# Fitting a nanobody to a reactive intermediate/imine deaminase

One lysine stood out on the target, a reactive intermediate/imine deaminase from a Planctomycetota bacterium. Projecting from a helix, it met the starting nanobody in two ways, pairing with an acid and packing against hydrophobic side chains. All structures and changes in binding described here were computed, not measured.

Target sequence: MSSSPLLRQFSSEAAPPPSGPYSQAVEAGGLLFLSGQIGLKPDVEGLPEGVEDQAVQVLKNLEAVLHAANSTTNKVAKVAIYLVDLGDFSLVNEIYKDFFGEHRPARVCVGVASLPLGAKVEMDFIALAS

Starting nanobody: QVQLQESGGGLVQPGGSLRLSCAASGDISNINSVGWYRQAPGHQRELVAVKFLSGSTIYTESVKGRFTISRDNARKMVYLQMNSLKPEDTAVYYCNADLRERPSGTTTLYDYWGQGTQVTVSS

Predicted starting complex, target first:
């Protein structure tokens, strides 16, 4: 006997609601795929001006979604970091390092032409499902 | 509702120490992350420290190694230990807390701020 594969969606009100046709997180095959986050707060218009504050808010948003999906930061397997200016990498990397502590997910960091709403940084996660 | 009240500010000499406290009251079971921000006259409010629900901590570069944020969930307190204080640390310090969830159907803000406590480092 077999059943169809399941895709399960998760969301958190502590992260900005999707602004388009996507989910904050989808579980498939034992993994969680988190949508990219920029440094918006759920109910505050506009982005913080500095990349430091934006990166902190990105991580707050992703952590909120992880917890809503019954996962944790130490279960994150892959991170993508998108920067409009790769000159910001060192600052973002120090914030990233402090966020993960001793945990070391796989990672990619790339420069991009632009990000939504003029954001300076965006990240997404792939994590183990609970 | 969550309310935050800071205390522990004051006048201190350069190189001295202060410990700021933030008492949280109300329904605090849903607080996700906590933090401290500061605002000096003529400047925008800036991040000082954040403690994530996971326990990870992040500090702005100018205070790293000198300040320590901590949280006591049983006593509903957030602290900022400030060591090796410098005149540029002079500011009003604000406690901040982000909610984990909010009541369904509401559009209220997800974070709360205290009223602030003044820290003055005199030469």
């Amino acid at each position: 006997m077999s059943s169809s594969p399941l895709l399960r969606q998760f969301s958190s009100e502590a992260a900005p609601p999707p602004s388009g046709p996507y989910s904050q997180a989808v579980e498939a095959g034992g993994l969680l795929f988190l949508s990219g986050q920029i440094g918006l707060k759920p109910d505050v218009e506009g982005l913080p001006e500095g990349v430091e504050d934006q990166a902190v808010q990105v991580l707050k948003n992703l952590e909120a979604v992880l917890h809503a999906a019954n996962s944790t930061t130490n279960k994150v397997a892959k991170v993508a970091i998108y920067l409009v200016d790769l000159g910001d990498f060192s600052l973002v990397n120090e914030i990233y390092k402090d966020f993960f502590g001793e945990h070391r997910p796989a990672r990619v960091c790339v420069g991009v032409a632009s990000l939504p709403l003029g954001a300076k940084v965006e990240m997404d996660f792939i994590a183990l499902a609970s | 509702q969550v309310q935050l009240q800071e205390s522990g500010g004051g006048l201190v000499q350069p190189g001295g120490s202060l410990r700021l406290s933030c008492a949280a009251s109300g329904d605090i079971s849903n607080i996700n992350s906590v933090g401290w921000y500061r605002q000096a006259p003529g400047h925008q409010r800036e991040l000082v420290a954040v403690k994530f629900l996971s326990g990870s901590t992040i500090y702005t570069e100018s205070v790293k190694g000198r300040f320590t944020i901590s949280r006591d969930n049983a006593r509903k307190m957030v602290y900022l230990q400030m060591n090796s204080l410098k005149p540029e640390d002079t500011a009003v310090y604000y406690c901040n807390a982000d909610l984990r969830e909010r009541p369904s159907g509401t559009t209220t803000l997800y974070d709360y701020w205290g009223q602030g406590t003044q820290v003055t480092v005199s030469s």

Numbering is sequential along each chain, without an antibody scheme. That lysine, target Lys60, paired with binder Asp98 and lay against Val50 and Phe52 of the binder's CDR2 loop. CDR2 also met target Glu63, Ile95 and Phe99, while CDR3 reached the target loop from Lys41 to Asp43. A script made each candidate by editing the running best.

1. S33W, L53N and R102K together were predicted to be severely damaging. Binder Leu53 had touched target His67 and made a backbone hydrogen bond to Glu63, binder Arg102 had paired with target Asp43, and binder Ser33 had grazed the central lysine. No reliable pose emerged, leaving the cause unclear.

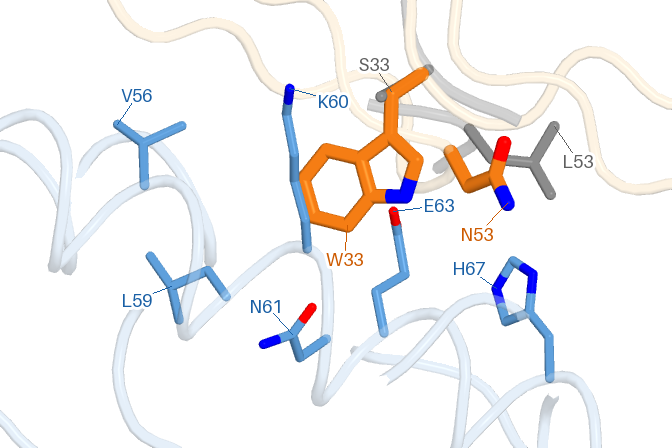
L53N and S33W overlaid on the earlier pose near target Lys60, Glu63 and His67, with old side chains gray, new ones orange and target residues blue. These views use one predicted model apiece and draw its polar contacts as dashes; some don't hold up in repeat predictions, and the text doesn't count them.

2. With F52A, R102M and L109I, the modelled interaction got much weaker, and the binder could not be placed confidently. Its Phe52 had covered target Leu59, Lys60, Glu63 and Phe99. Alanine may have been too small there, though methionine also removed the charge that had paired with target Asp43.

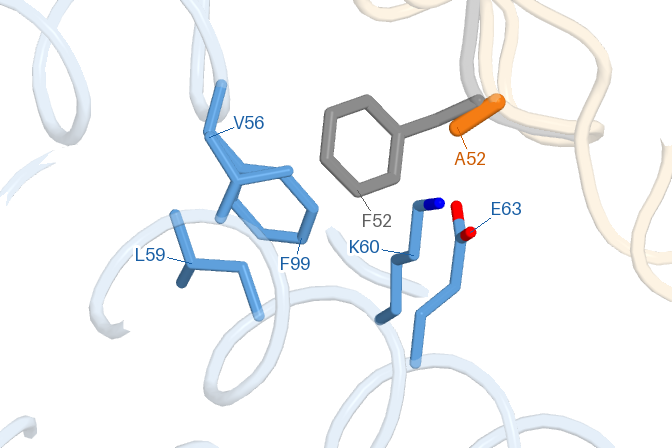
F52A overlaid on the earlier pose, beside target Leu59, Lys60, Glu63 and Phe99.

3. The predicted effect of D98E and D111N was strongly negative. These binder aspartates had formed salt bridges with target Lys60 and Lys41, respectively. Lengthening one and neutralizing the other plausibly disturbed that pairing, but there was no dependable pose to check.

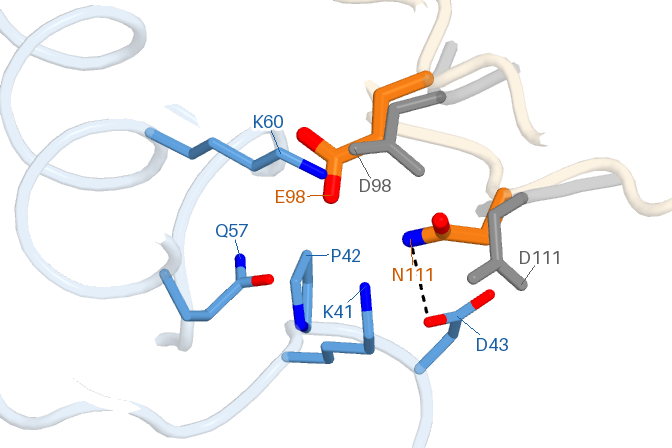
D98E and D111N with target Lys41, Gln57 and Lys60.

4. S56A, T107K and T108K were predicted to be advantageous, and this candidate became the running best. Binder Ala56 still rested on target Phe99, giving up serine's hydrogen bond to its backbone. Both threonines had only brushed target Asp43; binder Lys107 did likewise, and Lys108 made no lasting contact. These contacts did not explain the gain.

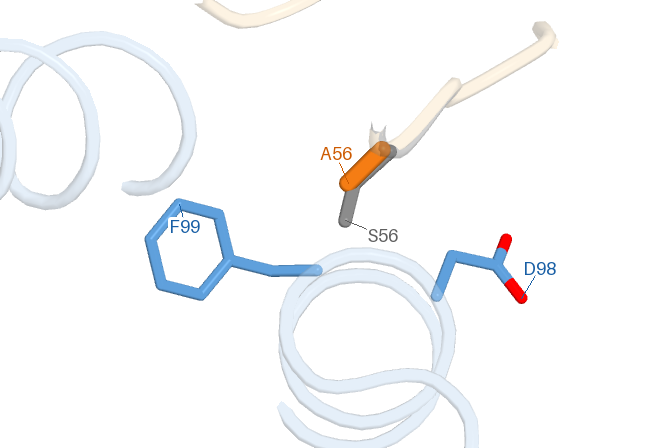
S56A beside target Asp98 and Phe99.

5. After S33Y, S54P and T57R, the modelled interaction weakened sharply. Binder Tyr33 gained packing and a hydrogen bond at target Glu63, but Pro54, lacking both a hydroxyl and a backbone NH, lost serine's bonds to that glutamate. Binder Leu53 also lost its hold on target Glu63 and His67. The disruption of CDR2 may have outweighed gains elsewhere.

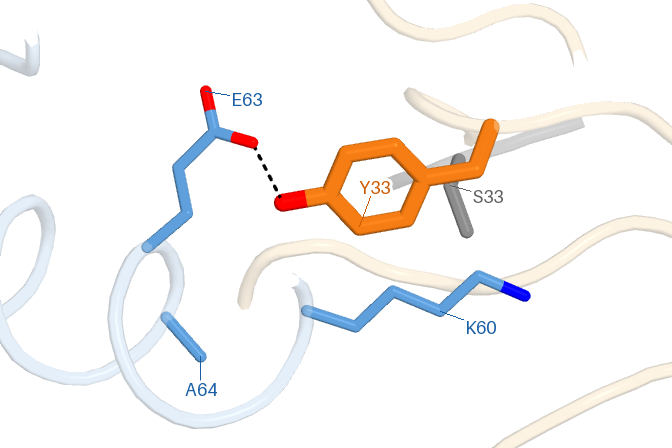
S33Y with target Lys60, Glu63 and Ala64.

6. L53R, E101F and Y110G had a large negative predicted effect. Binder Arg53 kept the backbone bond to target Glu63 and added a hydrogen bond to His67. However, binder Tyr110 had lain against target Lys41 and Pro42, whereas glycine only skimmed Asp43. Losing the ring was a plausible cause.

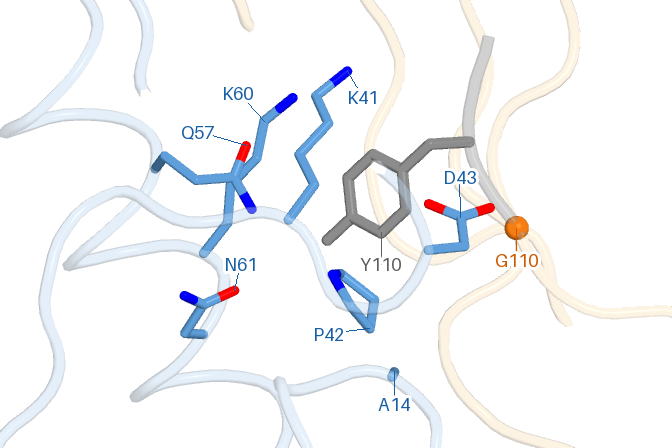
Y110G near target Lys41, Pro42 and Asp43.

7. The combination of S33Q, I58M and L109I was predicted to be highly damaging. Binder Met58 preserved contact with target Val56 and Ile95, but binder Ile109 lost leucine's packing on target Glu13 and Pro42. Binder Gln33 bonded to target Glu63 while binder Ser54 lost a bond to it, suggesting competition for one partner.

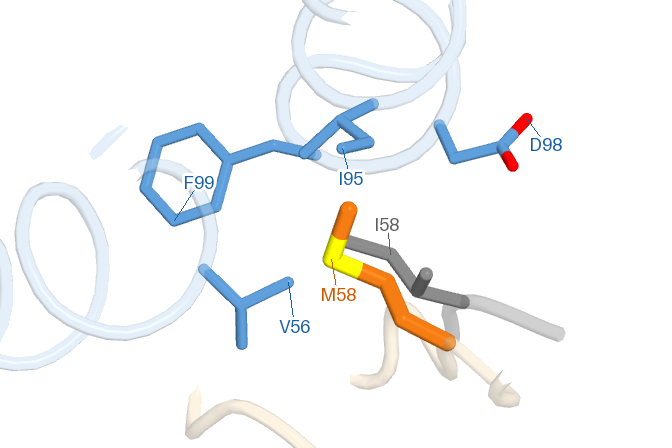
I58M among target Val56, Ile95 and Phe99.

8. With N32R and F52L, the modelled interaction got stronger, and both edits passed into the running best. Binder Arg32 hydrogen-bonded to the backbone of target Lys60, where the shorter asparagine had hardly reached the target. Binder Leu52 retained packing on target Lys60 and Phe99. Binder Ser33 and Leu47 gained bonds to target Lys60 and Asp53, respectively, although binder Leu53 lost contacts. Longer reach and reduced bulk may together have improved the fit.

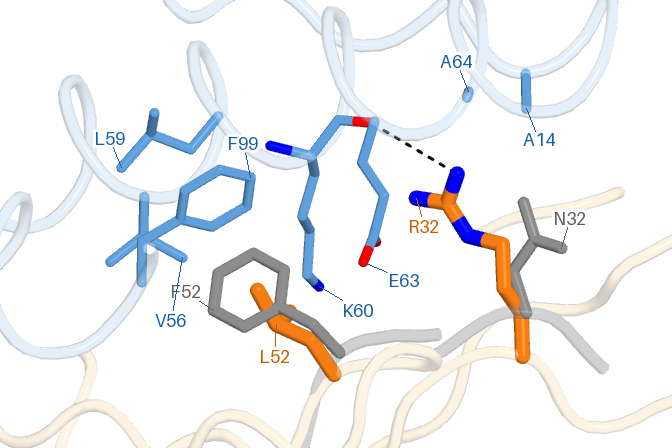
F52L and N32R with target Lys60, Glu63 and Phe99.

9. For T57E, D98E and L99I, the predicted effect was negative. Binder Glu98 reached target Lys41 as well as Lys60, yet CDR3 lost contacts with target Glu13 and Ala14. Binder Glu57 also brought a negative charge near target Asp98. Either change might have offset the extra salt bridge.

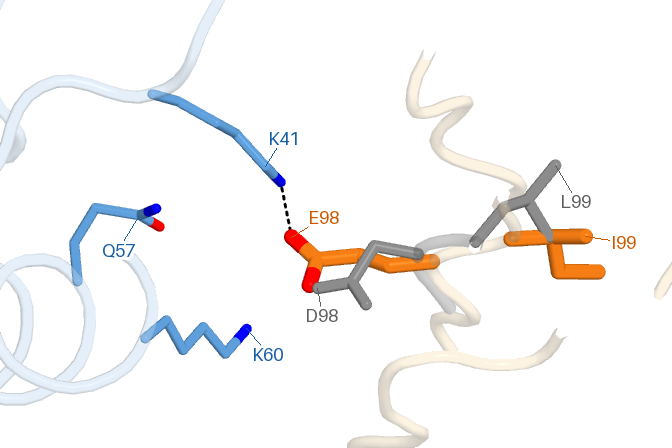
D98E and L99I with target Lys41, Gln57 and Lys60.

10. R102Y and D111Y left the modelled interaction far weaker. In the running best, binder Arg102 had paired with target Glu13, and binder Asp111 with target Lys41. Of the new tyrosines, Tyr102 found no stable partner, while Tyr111 lay along target Lys41, Pro42 and Asp43. Aromatic packing apparently could not replace the charge pairs.

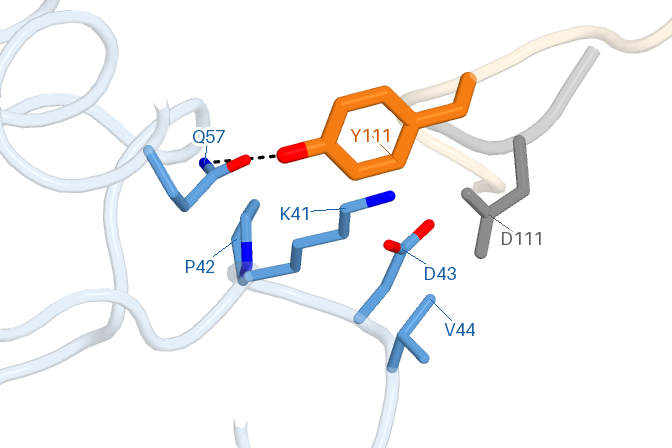
D111Y beside target Lys41, Pro42 and Asp43.

11. T57E and D98E as a pair were predicted to be very damaging. Binder Glu98 again bridged both target lysines, while binder Leu109 and Tyr110 lost contacts with the target's loops. Candidate 9 differed only by L99I and suffered less, so that edit seemed to soften the loss, despite making no consistent target contact.

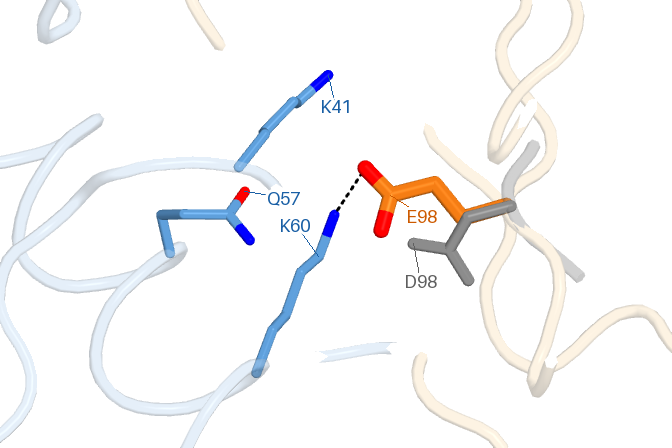
D98E with target Lys41, Gln57 and Lys60.

12. Combining D98E with E101Q weakened the modelled interaction. Binder position 101 had no regular partner before or after. The double salt bridge returned, but binder Leu109 lost its packing on target Glu13, as did binder Tyr110 on target Lys41. The recurring pattern suggested that the longer acid unsettled CDR3.

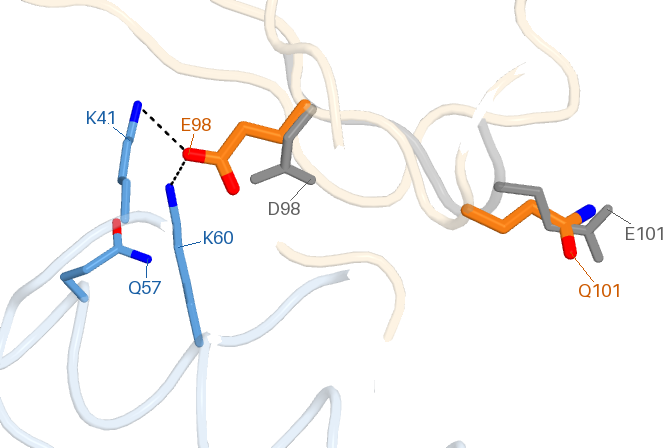
D98E and E101Q with target Lys41, Gln57 and Lys60.

13. The predicted effect of I31V and T57E was heavily negative. Neither residue at binder position 31 held onto the target, and Glu57, like threonine, only grazed target Asp98. Charge repulsion may have contributed, as may binder Tyr110's lost packing on target Lys41, but such small contact changes hardly explained the size of the drop.

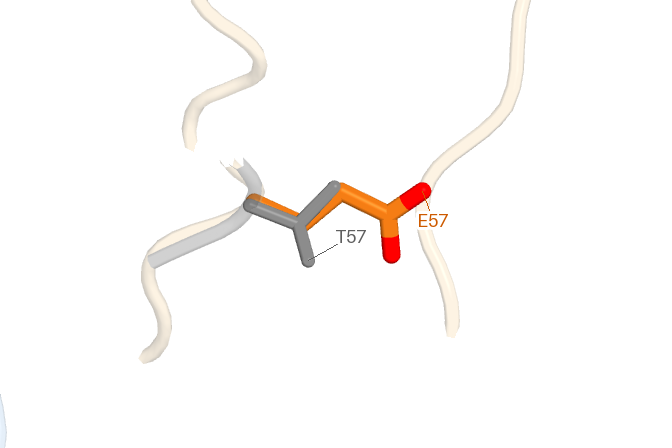
T57E, with no target residue near enough to draw.

14. I58F and L109Y made the modelled interaction much weaker. Binder Phe58 kept isoleucine's partners and added target Val56, while binder Tyr109 traded target Glu13 for Pro42 and Asp43. The pose shifted, breaking binder Lys64's salt bridge to target Asp98 and bringing binder Glu61 near the like-charged target Glu52. The larger rings may have displaced the framework.

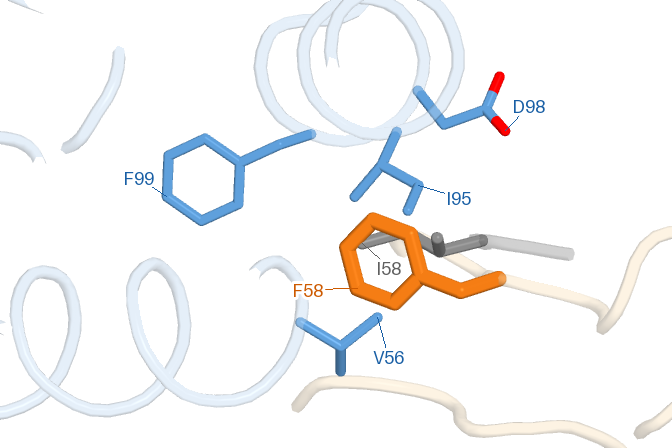
I58F among target Val56, Ile95, Asp98 and Phe99.

15. I58K with L109F was predicted to be severely damaging, and yielded no trustworthy pose. Binder Ile58 had nestled against target Ile95, Asp98 and Phe99, and binder Leu109 against target Glu13 and Ala14. A charge on the largely hydrophobic first patch, or a rigid ring on the second, could have spoiled the fit.

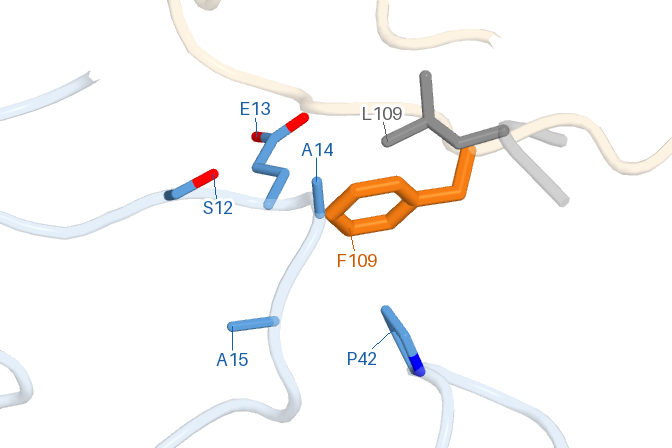
L109F overlaid on the earlier pose, near target Glu13, Ala14 and Pro42.

Candidate 8 was the best overall, with predicted binding far better than the start. It carried N32R, F52L, S56A, T107K and T108K.

Final sequence: QVQLQESGGGLVQPGGSLRLSCAASGDISNIRSVGWYRQAPGHQRELVAVKLLSGATIYTESVKGRFTISRDNARKMVYLQMNSLKPEDTAVYYCNADLRERPSGTKKLYDYWGQGTQVTVSS

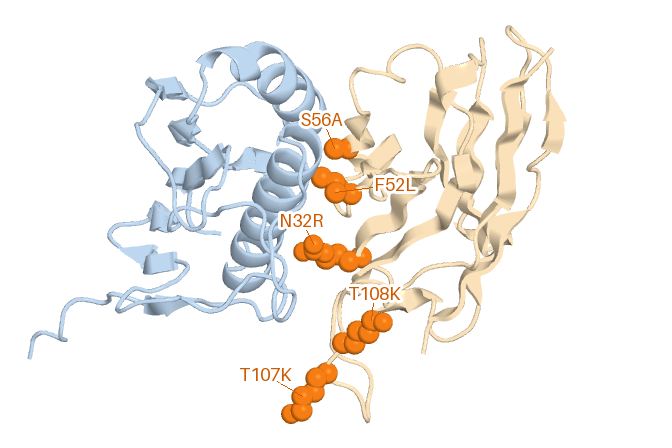
The final complex, with the target pale blue, the binder pale orange and side chains that differ from the start as orange spheres.

The predictions favored a binder that surrounded target Lys60, using a short acid at position 98, hydrogen bonds from Arg32 and Ser33, and hydrophobic packing from Leu52. Binder Ala56 and Ile58 covered target Phe99 with compact nonpolar side chains, and binder Ser54 held target Glu63 through its backbone. Complementary charges extended the interface: binder Asp111 with target Lys41, binder Arg102 with target Glu13, and binder Lys64 with target Glu94 and Asp98. Binder Leu109 and Tyr110 supplied packing on the target's loops.

Because edits came in groups, the warnings are tentative. The predictions disfavored binders with glutamate at 57 or 98, larger residues at 33, replacements for Ile58 or Leu109, or the loss of a CDR3 salt bridge or Tyr110's ring. Added contacts often came with losses elsewhere, so the predictions favored fit across the whole interface over any single extra bond.